Substitutions in a minibinder against a cyanobacterial DUF2202 protein

The binder covers a patch of a DUF2202 domain-containing protein from Cyanobacteriota where a short loop between helices lies beside the C-terminal helix. The loop offers backbone groups for hydrogen bonding, while the helices and the end of the chain present a mix of aromatic, aliphatic and polar side chains. All structures and binding effects described here are computed, not measured.

Target sequence: MKRRCQQGHRQQGRRQQHRRRLGATGLCRMAFLASASPISASSSLDERTQQAMIDAMNDEYQARALYTAVIEKYGAIQPFSNIIQSEERHAQRWHTLFTQCGLPIPEDTFAGNVKAPETLQAACEMAVETEIANVQMYDSFLEFVEEPELRATFTQFRNVSKNNHQPAFERCLSWFSSI

Starting minibinder, 65 residues: MTLEELMRELGEEMRRVGRRNGPEAYQDLLRFFLNYFADDADDTSPEDIRSAMQKKKEEVDKKYQ

On the target, the loop runs from G75 to Q78, flanked by Y74 and P79. The C-terminal helix contributes A168, R171, C172, W175, F176 and S178, followed by I179, and L120 joins the patch from another helix.

The starting binder meets this surface with two helices. In helix 1, M7 rests against target W175 and S178, and R8 shares a backbone-to-backbone hydrogen bond with S178. In helix 2, L30, F33, L34 and F37 together cover target L120, W175, F176 and I179. Binder R31 and N35 hydrogen-bond to the target backbone in and beside the loop, and A38 touches target Q78. Each mutant is built on the best design so far, called the reference, and compared with it.

With F37H+D40N, predicted affinity increases. Binder position 37, in helix 2, lies against target W175 as either phenylalanine or histidine, so one flat ring replaces another, more polar than before. Position 40 sits in a binder loop and has no lasting contact with the target before or after losing its negative charge. The contacts do not explain the gain or assign it to either substitution. Both are carried into the new reference.

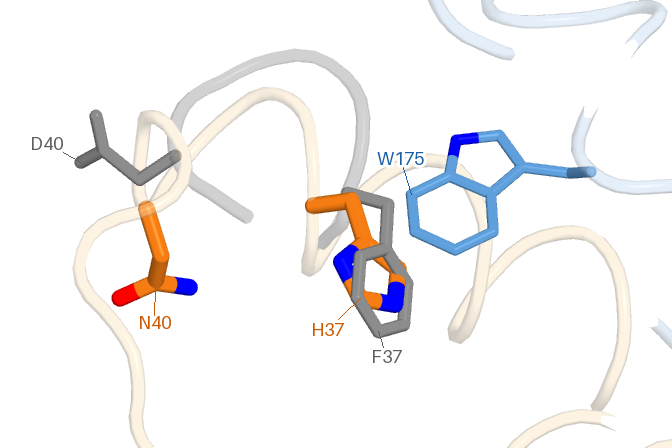
The F37H+D40N mutant near target W175, with old side chains in gray, new ones in orange and target residues in blue. Dashes in these pictures mark polar contacts in a single prediction; the text goes by what most predictions agree on, which may be fewer bonds.

R8E+M14I+Q27L is predicted to be severely damaging. In the reference, binder R8 bonds through its backbone to target S178, M14 in helix 1 touches target I179, and Q27 in helix 2 lies against target Y74. The mutant cannot be placed reliably on the target, so its new contacts are unknown. It combines a charge reversal, a beta-branched residue in a helix and the loss of an amide, and their effects cannot be separated here. The reference stands.

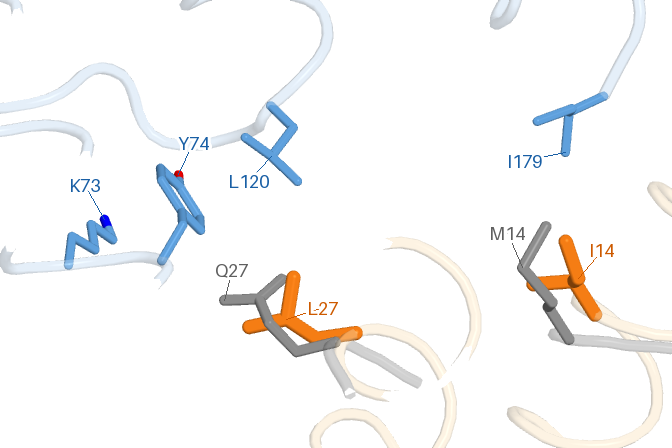
Binder Q27L and M14I with target K73, Y74, L120 and I179.

The single substitution Q27F comes out far behind in the prediction. The binder glutamine leans on target Y74, whereas the phenylalanine mutant has no well-defined binding arrangement. Aromatic rings often pair well with tyrosine, but they need room and a suitable angle. A rigid ring may have neither at this point on helix 2. Q27 is kept.

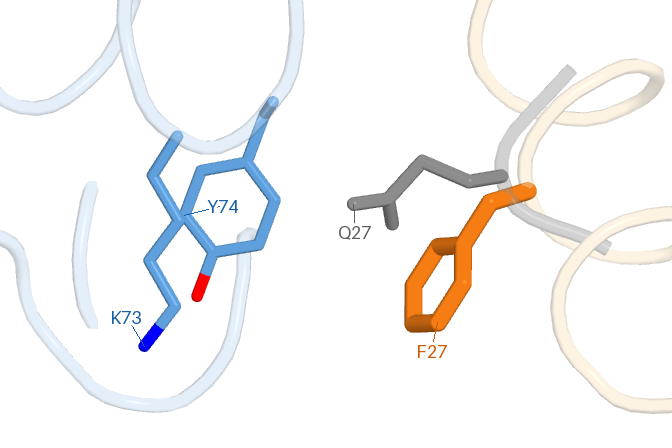
Binder Q27F beside target K73 and Y74.

R31H is strongly disfavored by the calculation. From helix 2, the arginine hydrogen-bonds to the backbone of target Y74 and lies along G75, A76 and I77. With histidine, the position of the binder becomes uncertain. The short, mostly uncharged ring probably cannot both span the loop and reach its backbone as the long arginine does, and the substitution is dropped.

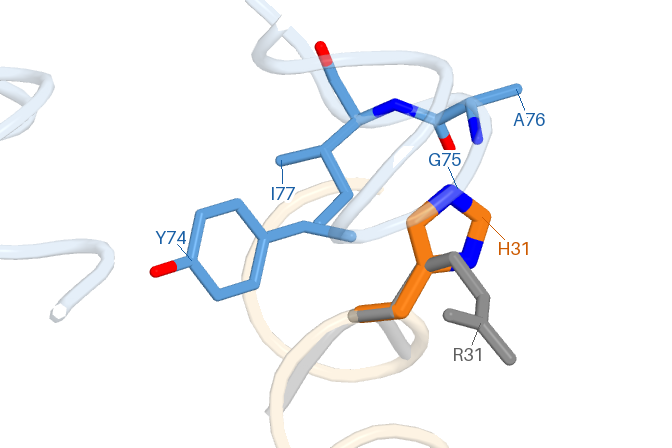
Binder R31H, overlaid on the reference pose, with target Y74, G75, A76 and I77.

For G11M+L30A, predicted affinity decreases sharply. Binder G11, in helix 1, only grazes target I179, while L30, in helix 2, sits against target L120 and F176. No dependable complex emerges for the mutant. Alanine would leave a gap against those two hydrophobic side chains, and methionine could crowd the target's C-terminus. Either could account for the loss, and neither is retained.

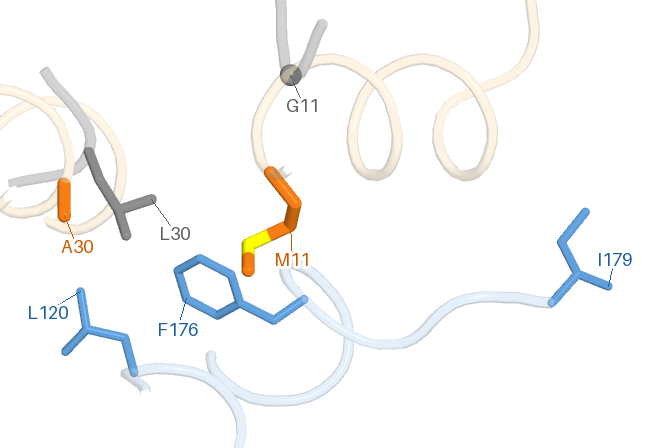
Binder L30A and G11M with target L120, F176 and I179.

L30I+R31Y+H37Q is predicted to be highly deleterious. All three positions lie in helix 2, where the reference uses L30 against target L120 and F176, R31 along the target loop, and H37 against target W175. The mutant's contacts cannot be read with confidence. Isoleucine moves the branch point, tyrosine replaces a flexible cation with a bulky ring, and glutamine removes a ring. The R31H result makes position 31 a plausible contributor, though this mutant does not isolate it. The reference is unchanged.

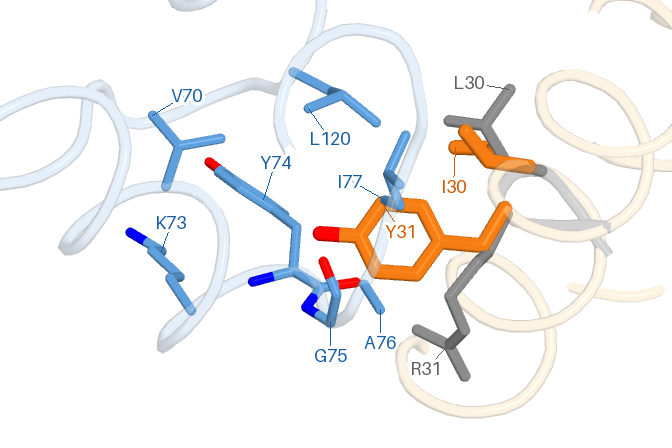
Binder R31Y and L30I, overlaid on the reference pose, with target V70, K73, Y74, G75, A76, I77 and L120.

The pair G11W+N35M falls far behind the reference in the prediction. Binder G11 has only marginal contact with target I179, but N35, in helix 2, hydrogen-bonds to the backbone of target A76 and Q78 and touches I77. The calculation finds no convincing placement for the mutant. Methionine cannot reproduce the amide's hydrogen bonds, and tryptophan adds great bulk where there was no side chain, so there are two possible causes. Both substitutions are discarded.

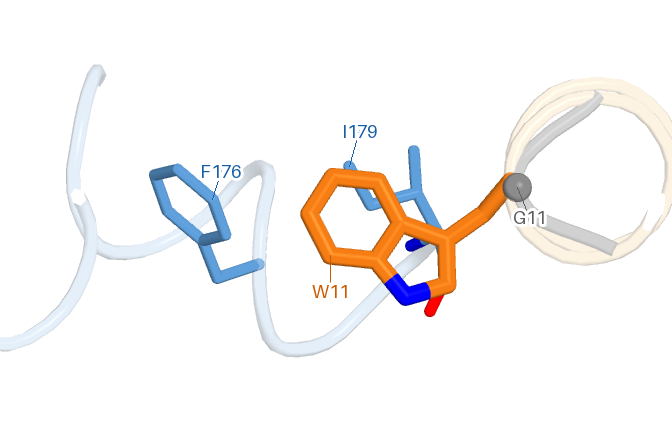
Binder G11W, overlaid on the reference pose, with target F176 and I179.

H37F is predicted to be neutral. It restores the starting residue, and either ring rests on target W175. This mutant differs from the starting design only by D40N, which suggests that the earlier gain does not depend on histidine and may owe more to the binder loop substitution, for reasons the contacts do not show. The reference keeps H37.

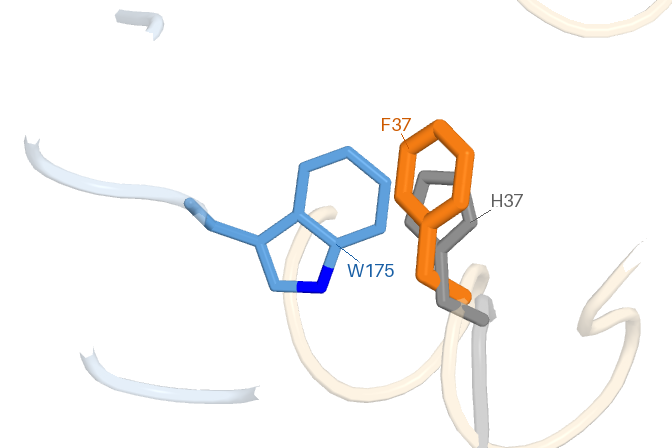
Binder H37F against target W175.

With H37Y, predicted affinity decreases. Tyrosine still contacts target W175, and binder M7 even gains a contact with target I179, so the contacts give no clear cause. Since histidine and phenylalanine perform alike, the added hydroxyl is the likely difficulty, perhaps through its extra length or the cost of shielding it from water. Histidine stays.

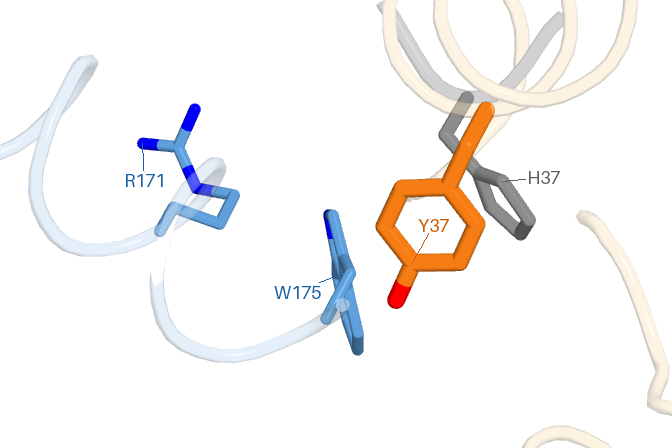
Binder H37Y with target R171 and W175.

The calculation heavily disfavors F33V+L34F+A38G. In helix 2 of the reference, F33 covers target W175 and I179, L34 meets target I77 and W175, and A38 touches target Q78. The mutant has no trustworthy bound model. Valine and glycine both remove contact surface and support a helix less well, while phenylalanine may overfill the space between the target's loop and helix. The cause remains unresolved, and none of the three is adopted.

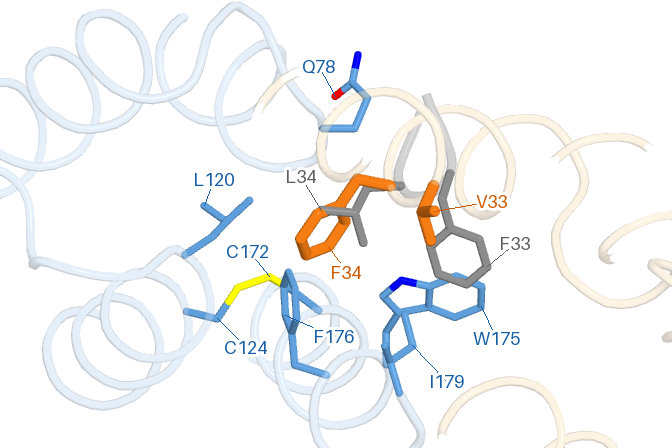
Binder L34F and F33V with target Q78, L120, C124, C172, W175, F176 and I179.

R15A is predicted to be very damaging. This helix 1 arginine merely brushes target I179, yet without it the binder has no reliable position on the target. So slight a contact does not explain so large an effect. The positive charge might complement the target's C-terminal carboxylate or help organize the binder itself, but both ideas are conjecture. R15 remains.

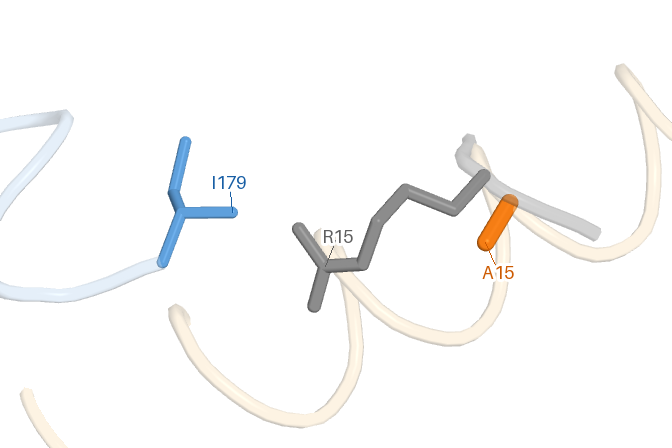
Binder R15A near target I179.

F33L is predicted to be tolerated, with essentially no change. The binder phenylalanine contacts target W175 and I179, whereas leucine only skims I179. Meanwhile binder L3 gains a contact with target W175, and binder M7 trades target S178 for I179. Helix 1 thus appears to make up for the surface that the smaller residue gives up. With no clear gain, the reference retains F33.

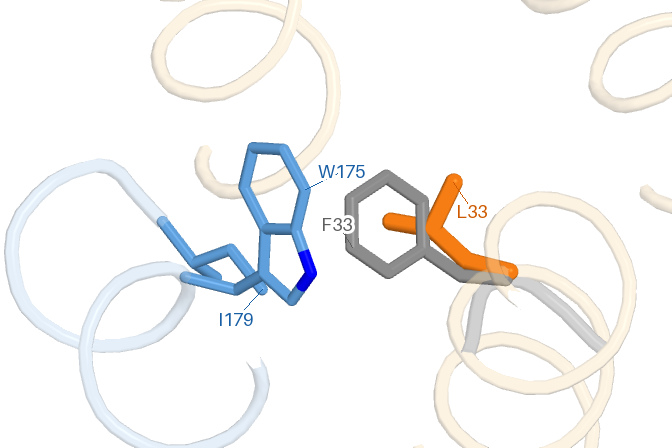
Binder F33L with target W175 and I179.

Predicted affinity drops steeply for E4R+R31M+A38Q. In the reference, E4 in helix 1 is just within reach of target S178, R31 bonds to the backbone of target Y74 and lines the loop, and A38 meets target Q78. The mutant's binding geometry is unresolved. Methionine keeps much of arginine's length but lacks its charge and hydrogen-bond donors, which fits the other losses involving position 31. The charge reversal at 4 or the glutamine at 38 may also contribute. The mutant is set aside.

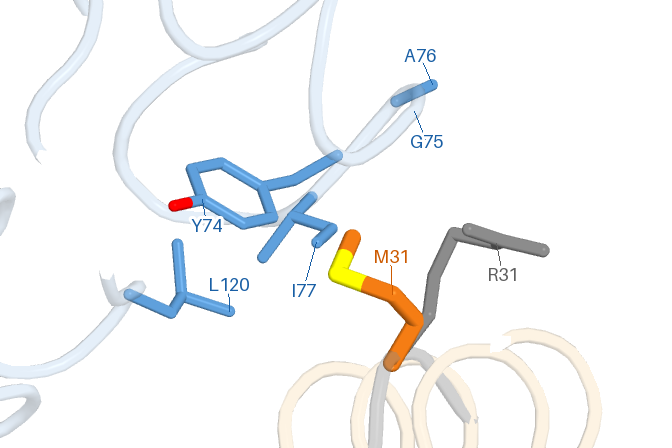
Binder R31M, overlaid on the reference pose, with target Y74, G75, A76, I77 and L120.

M14Y+Q27M is predicted to be strongly deleterious. Binder M14 and Q27 contact target I179 and Y74 respectively, and the mutant yields no credible complex for comparison. A stiff tyrosine may fit beside I179 less well than flexible methionine, or the longer side chain at 27 may sit poorly against Y74. The two effects cannot be told apart, and the reference holds.

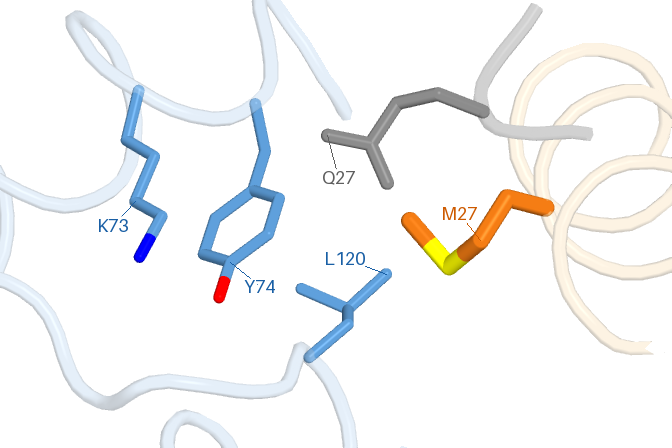
Binder Q27M with target K73, Y74 and L120.

The single substitution Q27L comes out ahead in the prediction. Leucine contacts target Y74 as glutamine does, but presents a compact, nonpolar surface that probably suits the ring better, without the bulk of phenylalanine. This also suggests that the loss with R8E+M14I+Q27L involves one or both of the other substitutions. Q27L joins F37H+D40N in the reference.

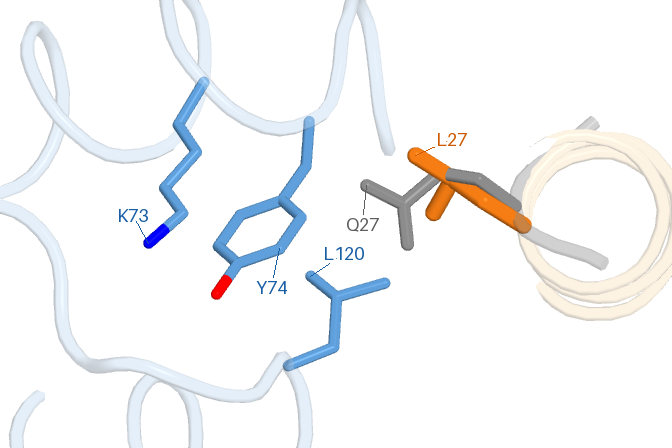
Binder Q27L with target K73, Y74 and L120.

F33M+A38F+M53F is strongly favored by the calculation. Where binder A38 touches only target Q78, F38 reaches Q78, P79, A168, R171 and C172, bridging the target's loop and C-terminal helix. Binder M33 keeps the contact with target W175 but gives up I179, and position 53, in helix 3, makes no persistent target contact in either form. Elsewhere in helix 2, L30 gains contact with target W175, L34 with target F176, and N35 with target I77. The broader reach of F38 is the most visible explanation, but no mutant tests it alone, and M33 or an internal effect of F53 may share the credit. All three are carried forward.

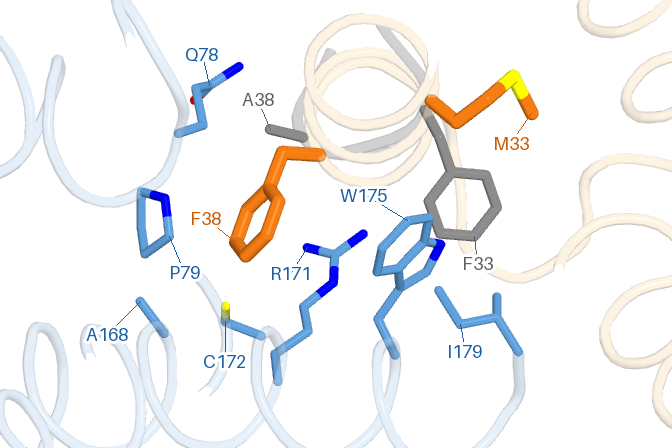
Binder A38F and F33M with target Q78, P79, A168, R171, C172, W175 and I179.

The best design overall is Q27L+F33M+F37H+A38F+D40N+M53F. It comes out far ahead of the starting design in the prediction, and its interface is modelled with confidence.

Final sequence: MTLEELMRELGEEMRRVGRRNGPEAYLDLLRFMLNYHFDNADDTSPEDIRSAFQKKKEEVDKKYQ

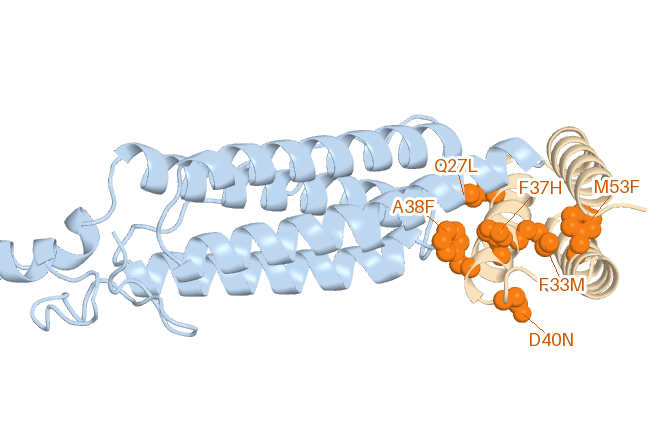
The whole final complex, with the target in pale blue, the binder in pale orange and side chains that differ from the start as orange spheres.

The predictions favor a binder helix that lays hydrophobic side chains across target W175 and its neighbors. Binder L30 and L34 form the center, together covering target I77, L120, C172, W175 and F176, while binder M7 and M14 cover the target's chain end. Leucine is preferred at binder position 27, against target Y74. Position 33 accepts phenylalanine or leucine, and carries methionine in the best combination, which also places phenylalanine at 38 between the target's loop and helix. At 37, histidine and phenylalanine both suit target W175.

Around this center, the favored design uses polar groups. Binder R31 and N35 hydrogen-bond to the target backbone at Y74, A76 and Q78, and the backbone of binder R8 bonds to target S178. In the final model, binder H37 hydrogen-bonds to target R171, binder D42 forms a salt bridge with the same arginine, and binder D39 hydrogen-bonds to target Q78.

On the binder, the predictions argue directly against phenylalanine at 27, histidine at 31, tyrosine at 37 and alanine at 15, even though R15 looks peripheral. Less certainly, because these changes appear only in combinations, they also discourage adding bulk at G11, reversing the charge of E4 or R8, and replacing M14, L30, L34 or N35.